Mutating a minibinder against a DUF2783 domain-containing protein

The target was a DUF2783 domain-containing protein from Betaproteobacteria.

Target sequence: MPLILDPNFHDPNRKAQHDYDCGDEFFEMLCEAHRDLSDEQAAAFDARLILVLANHVGDLSLLREAMRVASEAAR

Starting binder sequence: SSEEDEKEARSLARNIKLLAIWRGFQYEQALNRYKRSSSPEERERLKNRMKEIKEKFIKEHAELEKKLAEVLERMAQ

Predicted complex (target, then binder):
């Protein structure tokens, strides 16, 4: 199954109009989680969140492609 | 307090960076789909979506920058 790069966020408790809207809720949760963290704590939080999400994805070929995409955007 | 202001300034600075990454990601998704689409209706919808993302980013960024400037001004007093 190929890596999904188009909008893919869903809220099962809400009828979706656009996938982007649900993504904004995830972004808000991320900002809230960072609110009271030091820079060191934020880095640790981000690393753990990445590992939790990567474990759920589970497929190394997908994760390798995700790494490539993220690396290209960082430039 | 000075400690609370420093924490708020760090949080705002971090949120400004996260916002730019997030809105940039959304914009890239719409742009990449636009490049692949041959449907005039879908292309117009995607152009409007890209405009919405940009306008929302500009407003959100200005609000965060204003809040950060206010915190930094308090800390300088």
């Amino acid at each position: 199954m190929p890596l999904i790069l188009d909008p893919n966020f869903h809220d099962p408790n809400r009828k979706a109009q656009h996938d982007y809207d649900c993504g904004d809720e995830f972004f808000e949760m991320l900002c809230e989680a960072h609110r009271d963290l030091s820079d060191e704590q934020a880095a640790a939080f981000d690393a753990r969140l990445i590992l939790v999400l990567a474990n759920h994805v589970g497929d190394l070929s997908l994760l390798r492609e995700a790494m490539r995409v993220a690396s290209e955007a960082a430039r | 307090s000075s400690e609370e202001d420093e924490k708020e300034a760090r949080s705002l600075a971090r949120n400004i960076k996260l916002l730019a990454i997030w809105r940039g990601f959304q914009y890239e998704q719409a742009l990449n789909r636009y490049k692949r689409s041959s449907s005039p209706e879908e292309r117009e919808r995607l152009k409007n979506r890209m405009k919405e993302i940009k306008e929302k980013f500009i407003k959100e960024h200005a609000e965060l920058e204003k809040k950060l400037a206010e915190v930094l001004e308090r800390m300088a007093q």

All structures and binding effects described here, however plausible, were computed rather than measured.

Round 1 made the binder mutation L19→Y in the first helix, where the leucine lay against target F27. The variant's predicted interaction kept about the strength of the starting design, which remained the current lead. The tyrosine still met F27, reached target C31 and hydrogen-bonded to target E28, but these additions brought no evident benefit.

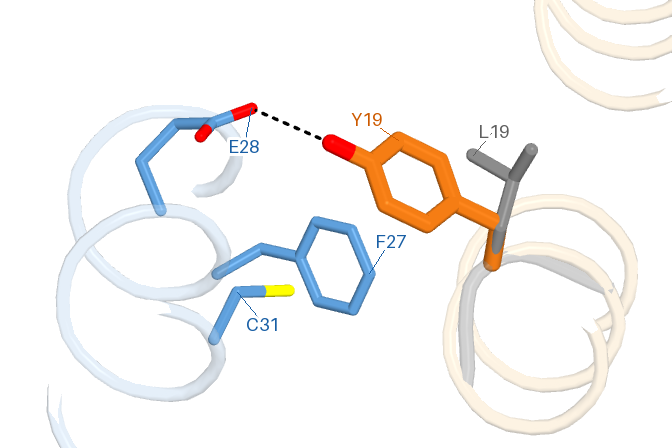
L19→Y, with the old side chain in gray, the new one in orange and target F27, E28 and C31 in blue. The close-ups each come from a single predicted structure, whose polar contacts are dashed; only those that persist from model to model count as bonds in the text.

Round 2 tried R14→K + L18→E + L19→I. Binder R14 had hydrogen-bonded to the backbone of target H34, L37 and S38, touched H34 and A42, and formed a salt bridge with D39. Both leucines touched target F27, and L18 also met target H34. According to the structural model, the mutations decreased binding, and they were dropped. The binder could not be placed reliably. Lysine probably could not reproduce arginine's hydrogen bonds, and glutamate may have suited the nonpolar patch poorly.

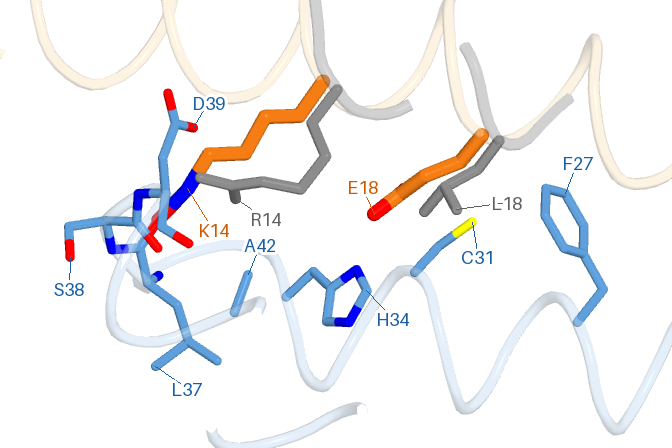
R14→K + L18→E, with target F27, C31, H34, L37, S38, D39 and A42.

Round 3 combined Q29→F + R36→Y. Binder Q29 had hydrogen-bonded to the backbone of target L5 and rested on P7, while binder R36 paired with target D6. Modeling suggested that the binder lost a great deal of affinity, and the pair was discarded. No dependable bound structure emerged, though bulky rings may have fitted badly along this target loop.

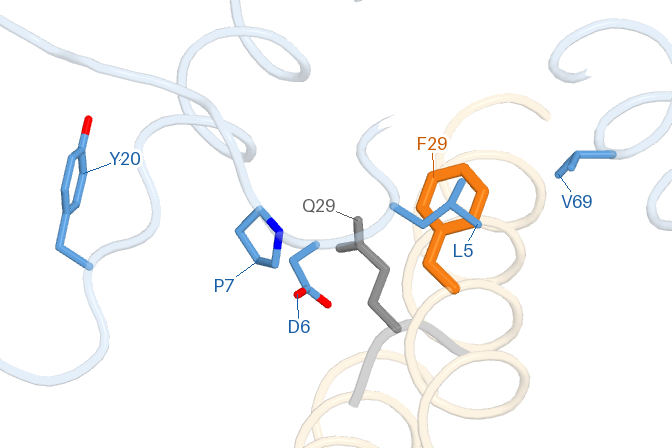
Q29→F, with target L5, D6, P7, Y20 and V69.

Round 4 made N32→H, at a binder position without lasting target contact. The predicted interaction gained strength, and the variant became the current lead. The histidine lay against target L5 and hydrogen-bonded to D6. Binder Q29 moved its hydrogen bond from the backbone of target L5 to that of D6, and binder Q29 and R33 both settled against D6. The ring probably gave the helix a better hold on the loop.

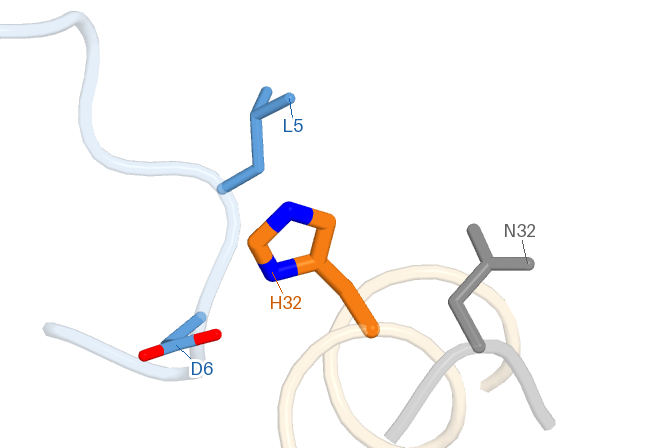
N32→H, with target L5 and D6.

Round 5 tried R10→K + Q26→M + E28→H. Binder R10 had grazed target D39, binder Q26 had hydrogen-bonded to target D21 and D24, and binder E28 had no regular partner. In the structural model, the set decreased binding, so it was not kept. M26 only brushed target Y20 and D24, the other new residues made no stable contact, and binder R49 lost its salt bridge to target D21. Removing the glutamine's hydrogen bonds was a plausible cause, though not an isolated one.

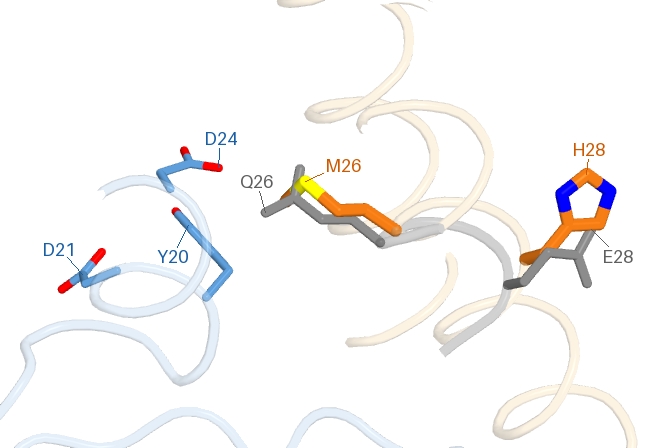
Q26→M + E28→H, with target Y20, D21 and D24.

Round 6 made R36→P, replacing an arginine that formed a salt bridge with target D6. Modeling suggested that the binder lost affinity, and the current lead stood. The proline did not engage the target, and binder Q29 and H32 lost their hydrogen bonds to D6. Besides removing the charge, proline may have disturbed the end of the helix.

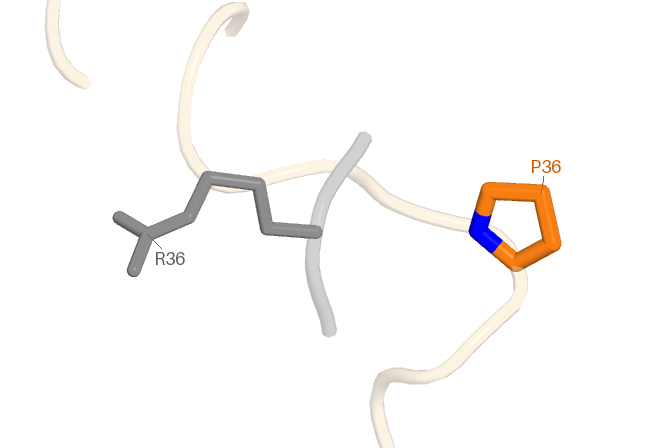
R36→P, with the old binder laid onto the new pose and no target residue near enough to draw.

Round 7 combined R23→Y + R33→Y. Binder R23 had paired with target D24, and binder R33 had held target D6 through packing, a salt bridge and a backbone hydrogen bond. The predicted interaction lost much strength against the current lead, and neither mutation was kept. The model gave no trustworthy pose, but removing positive charges opposite aspartates was a likely cause.

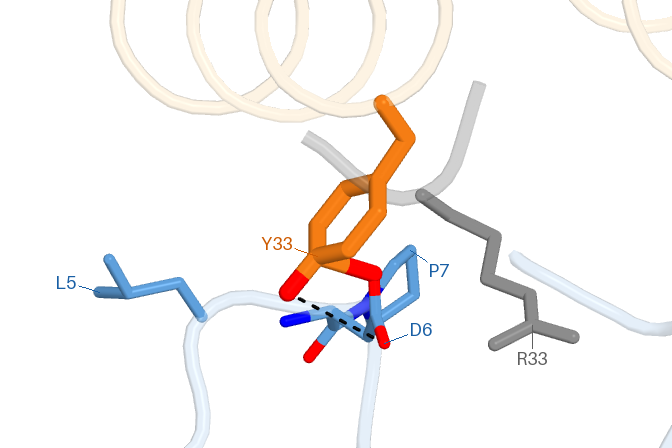
R33→Y, with target L5, D6 and P7.

Round 8 made L18→M, where the leucine touched target F27 and H34. According to the structural model, this increased binding, and it was carried forward. The methionine kept those contacts and added target L30 and C31. Its longer, flexible chain probably followed the surface of the target helix more closely.

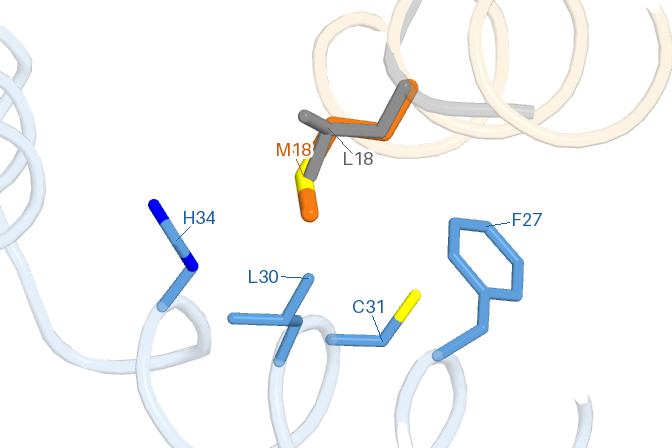
L18→M, with target F27, L30, C31 and H34.

Round 9 tried L19→Y + Q29→G. Binder L19 had rested on target F27, while binder Q29 touched target D6 and P7 and hydrogen-bonded to the D6 backbone. Modeling suggested that the binder gained affinity, and both mutations entered the current lead. Y19 stayed on F27, G29 only skimmed target L5, D6 and P7, and binder K56 lost its salt bridge to target D24. These contacts did not explain the gain. Since L19→Y alone had been neutral, glycine may have relieved crowding at the loop, although that earlier test used a different background.

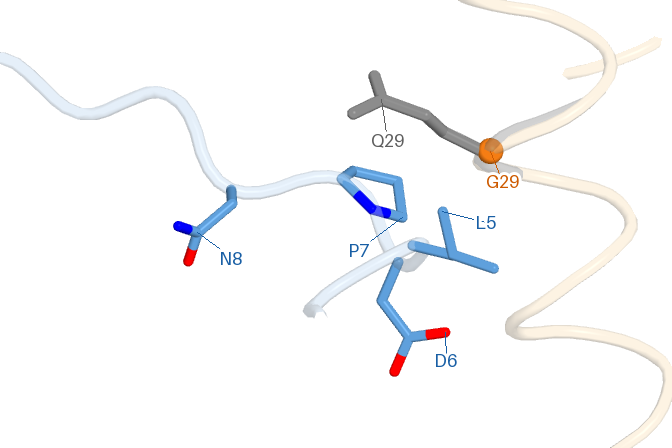
Q29→G, with target L5, D6, P7 and N8.

Round 10 combined N15→T + Y19→I + Q26→S. Binder N15 had grazed target C31, binder Y19 lay on target F27, and binder Q26 hydrogen-bonded to target D21 and D24. The predicted interaction was far weaker than that of the current lead, and the set was dropped. I19 still touched F27, but T15 and S26 had no lasting contacts. Serine was probably too short to reach the aspartates, and the β-branched threonine and isoleucine may have favored the helix less.

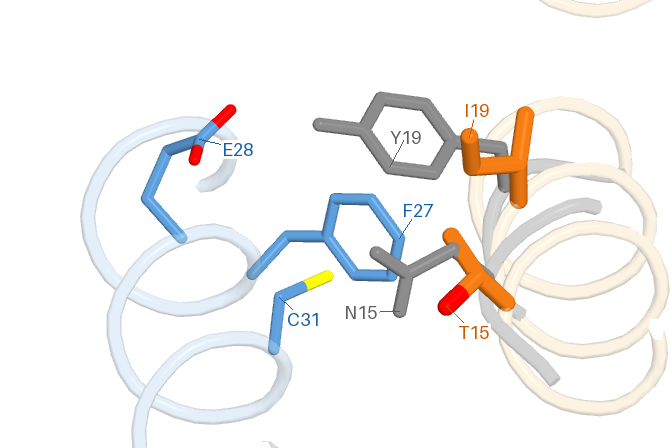
N15→T + Y19→I, with target F27, E28 and C31.

Round 11 made F25→N, where the phenylalanine lightly touched target F9. The structural model indicated decreased binding, so F25 stayed. The asparagine made no stable target contact, although binder K56 regained its salt bridge to target D24. The ring may have shielded the interface edge or supported the binder's helix more than its light contact implied.

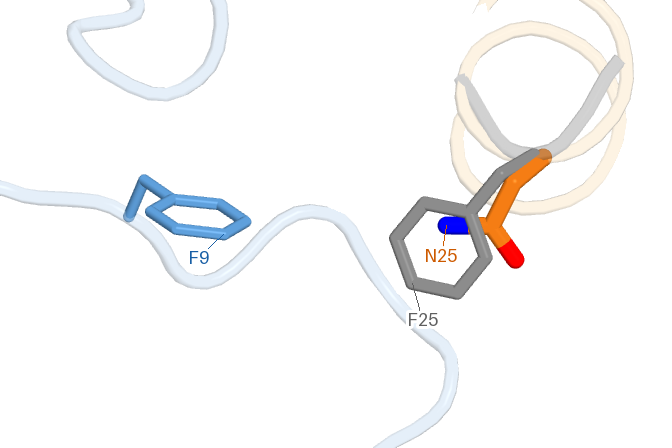
F25→N, with target F9.

Round 12 tried S11→Y + N15→V + R36→K. Binder S11 and N15 had just brushed target R35 and C31, respectively, and binder R36 paired with target D6. Modeling suggested a gain in affinity, and the variant became the current lead. Y11 lay against target H34 and R35 and hydrogen-bonded to the C31 backbone. Binder V15 and Y19 both packed against C31, and K36 preserved the salt bridge. Fuller coverage of the target helix probably helped, though no single mutation could be credited.

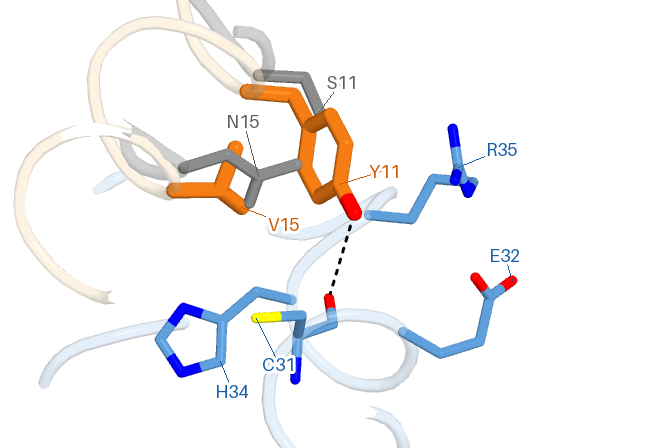
S11→Y + N15→V, with target C31, E32, H34 and R35.

Round 13 made S38→K, at a binder loop residue with no regular target partner. The predicted interaction kept about the strength of the current lead, and the mutation was not adopted. The lysine found no partner either, which probably explained the result, and binder R10 left target D39 at no apparent cost.

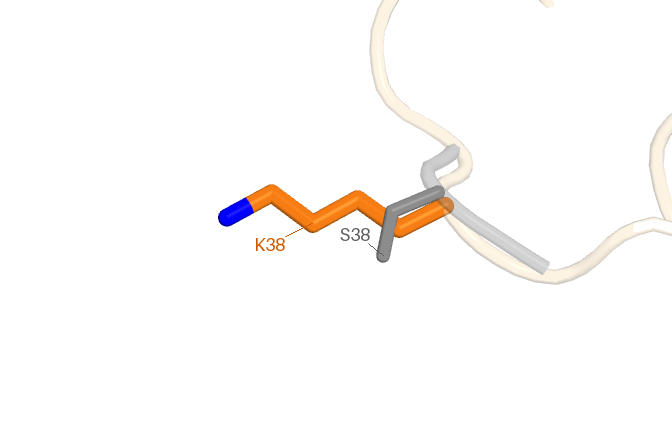
Binder S38→K, with no target residue near enough to draw.

Round 14 combined M18→L + Y19→L + G29→Q, restoring the starting residues. Binder M18 had covered target F27, L30, C31 and H34, binder Y19 touched F27 and C31, and binder G29 skimmed target L5, D6 and P7. According to the structural model, binding decreased sharply, and the current lead stood. Both leucines lost C31, and L18 also lost L30. Q29 regained its hydrogen bond to the D6 backbone, but binder R33 lost its salt bridge to D6. Thinner packing and the missing charge pair may both have contributed.

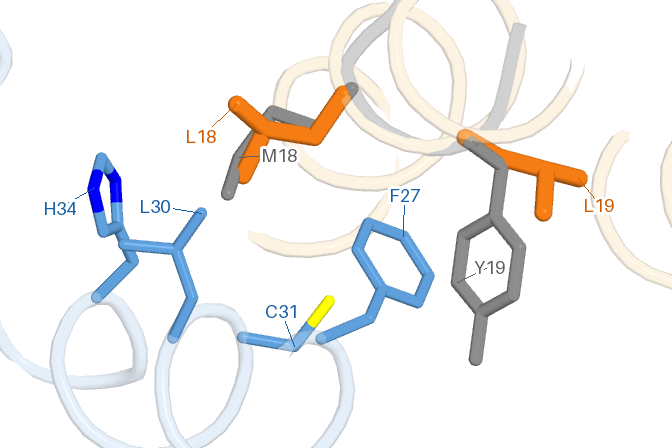
M18→L + Y19→L, with target F27, L30, C31 and H34.

Round 15 made E52→A in the binder's second helix, where the glutamate had no persistent target contact. Modeling suggested that the binder retained about the same affinity, and E52 was left in place. The alanine did not engage the target either, so the position probably contributed little.

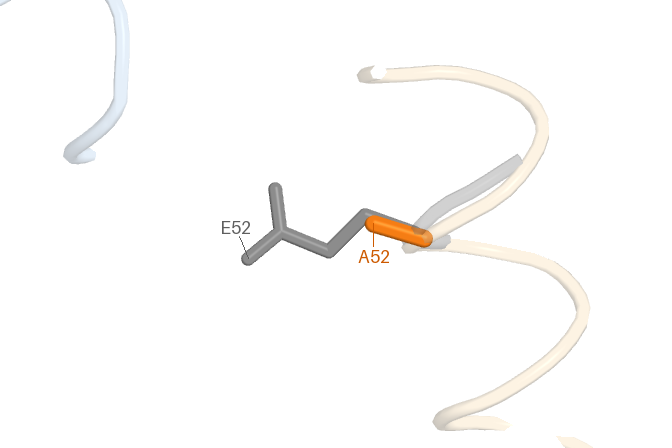
E52→A, with no target residue near enough to draw.

Round 16 made H32→K, where the histidine lay against target L5 and hydrogen-bonded to D6. The predicted interaction lost strength against the current lead, and H32 was kept. The lysine still touched L5 but formed no bond to D6, suggesting that geometry mattered more here than positive charge.

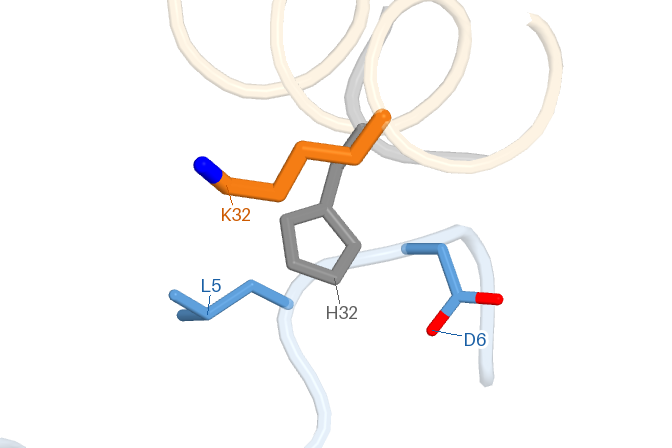
H32→K, with target L5 and D6.

The best design carried S11→Y + N15→V + L18→M + L19→Y + Q29→G + N32→H + R36→K. It was predicted to bind far better than the starting design, and its interface was modeled with confidence.

Final binder sequence: SSEEDEKEARYLARVIKMYAIWRGFQYEGALHRYKKSSSPEERERLKNRMKEIKEKFIKEHAELEKKLAEVLERMAQ

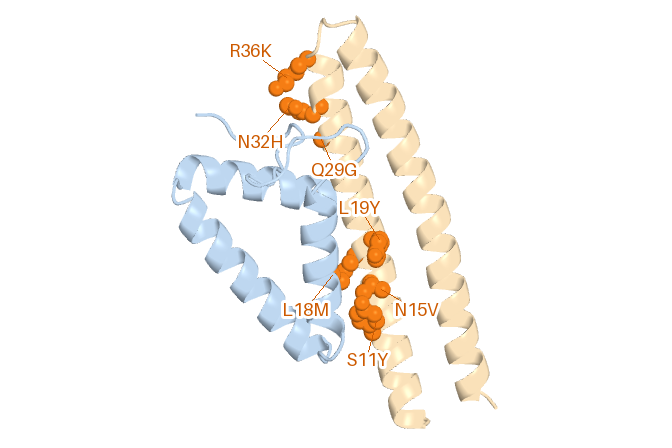
The final complex, with the target in pale blue, the binder in pale orange and side chains that differ from the start as orange spheres.

The predictions favored a binder whose first helix covered target F27, L30, C31 and H34 with nonpolar and aromatic side chains. Methionine outperformed leucine at binder position 18, while Y11, V15 and Y19 were adopted only in combinations. Binder W22, never mutated, lay against target F9, G23, D24 and F27. Around this patch, the favored designs met target aspartates with basic or hydrogen-bonding side chains: binder R14 for target D39 and the nearby backbone, binder R23, Q26 and R49 for the target D21 and D24 pair, and binder H32, R33 and a lysine or arginine at 36 for target D6. Glycine at binder position 29 suited the same loop, at least alongside Y19.

The predictions argued against proline at binder position 36, lysine at 32 and asparagine at 25. They also disfavored combinations that removed R14, Q26 or the R23 and R33 pair, put an acid at 18, or placed aromatic rings at 29 and 36. The mutations at binder positions 38 and 52, which did not engage the target, offered no predicted gain.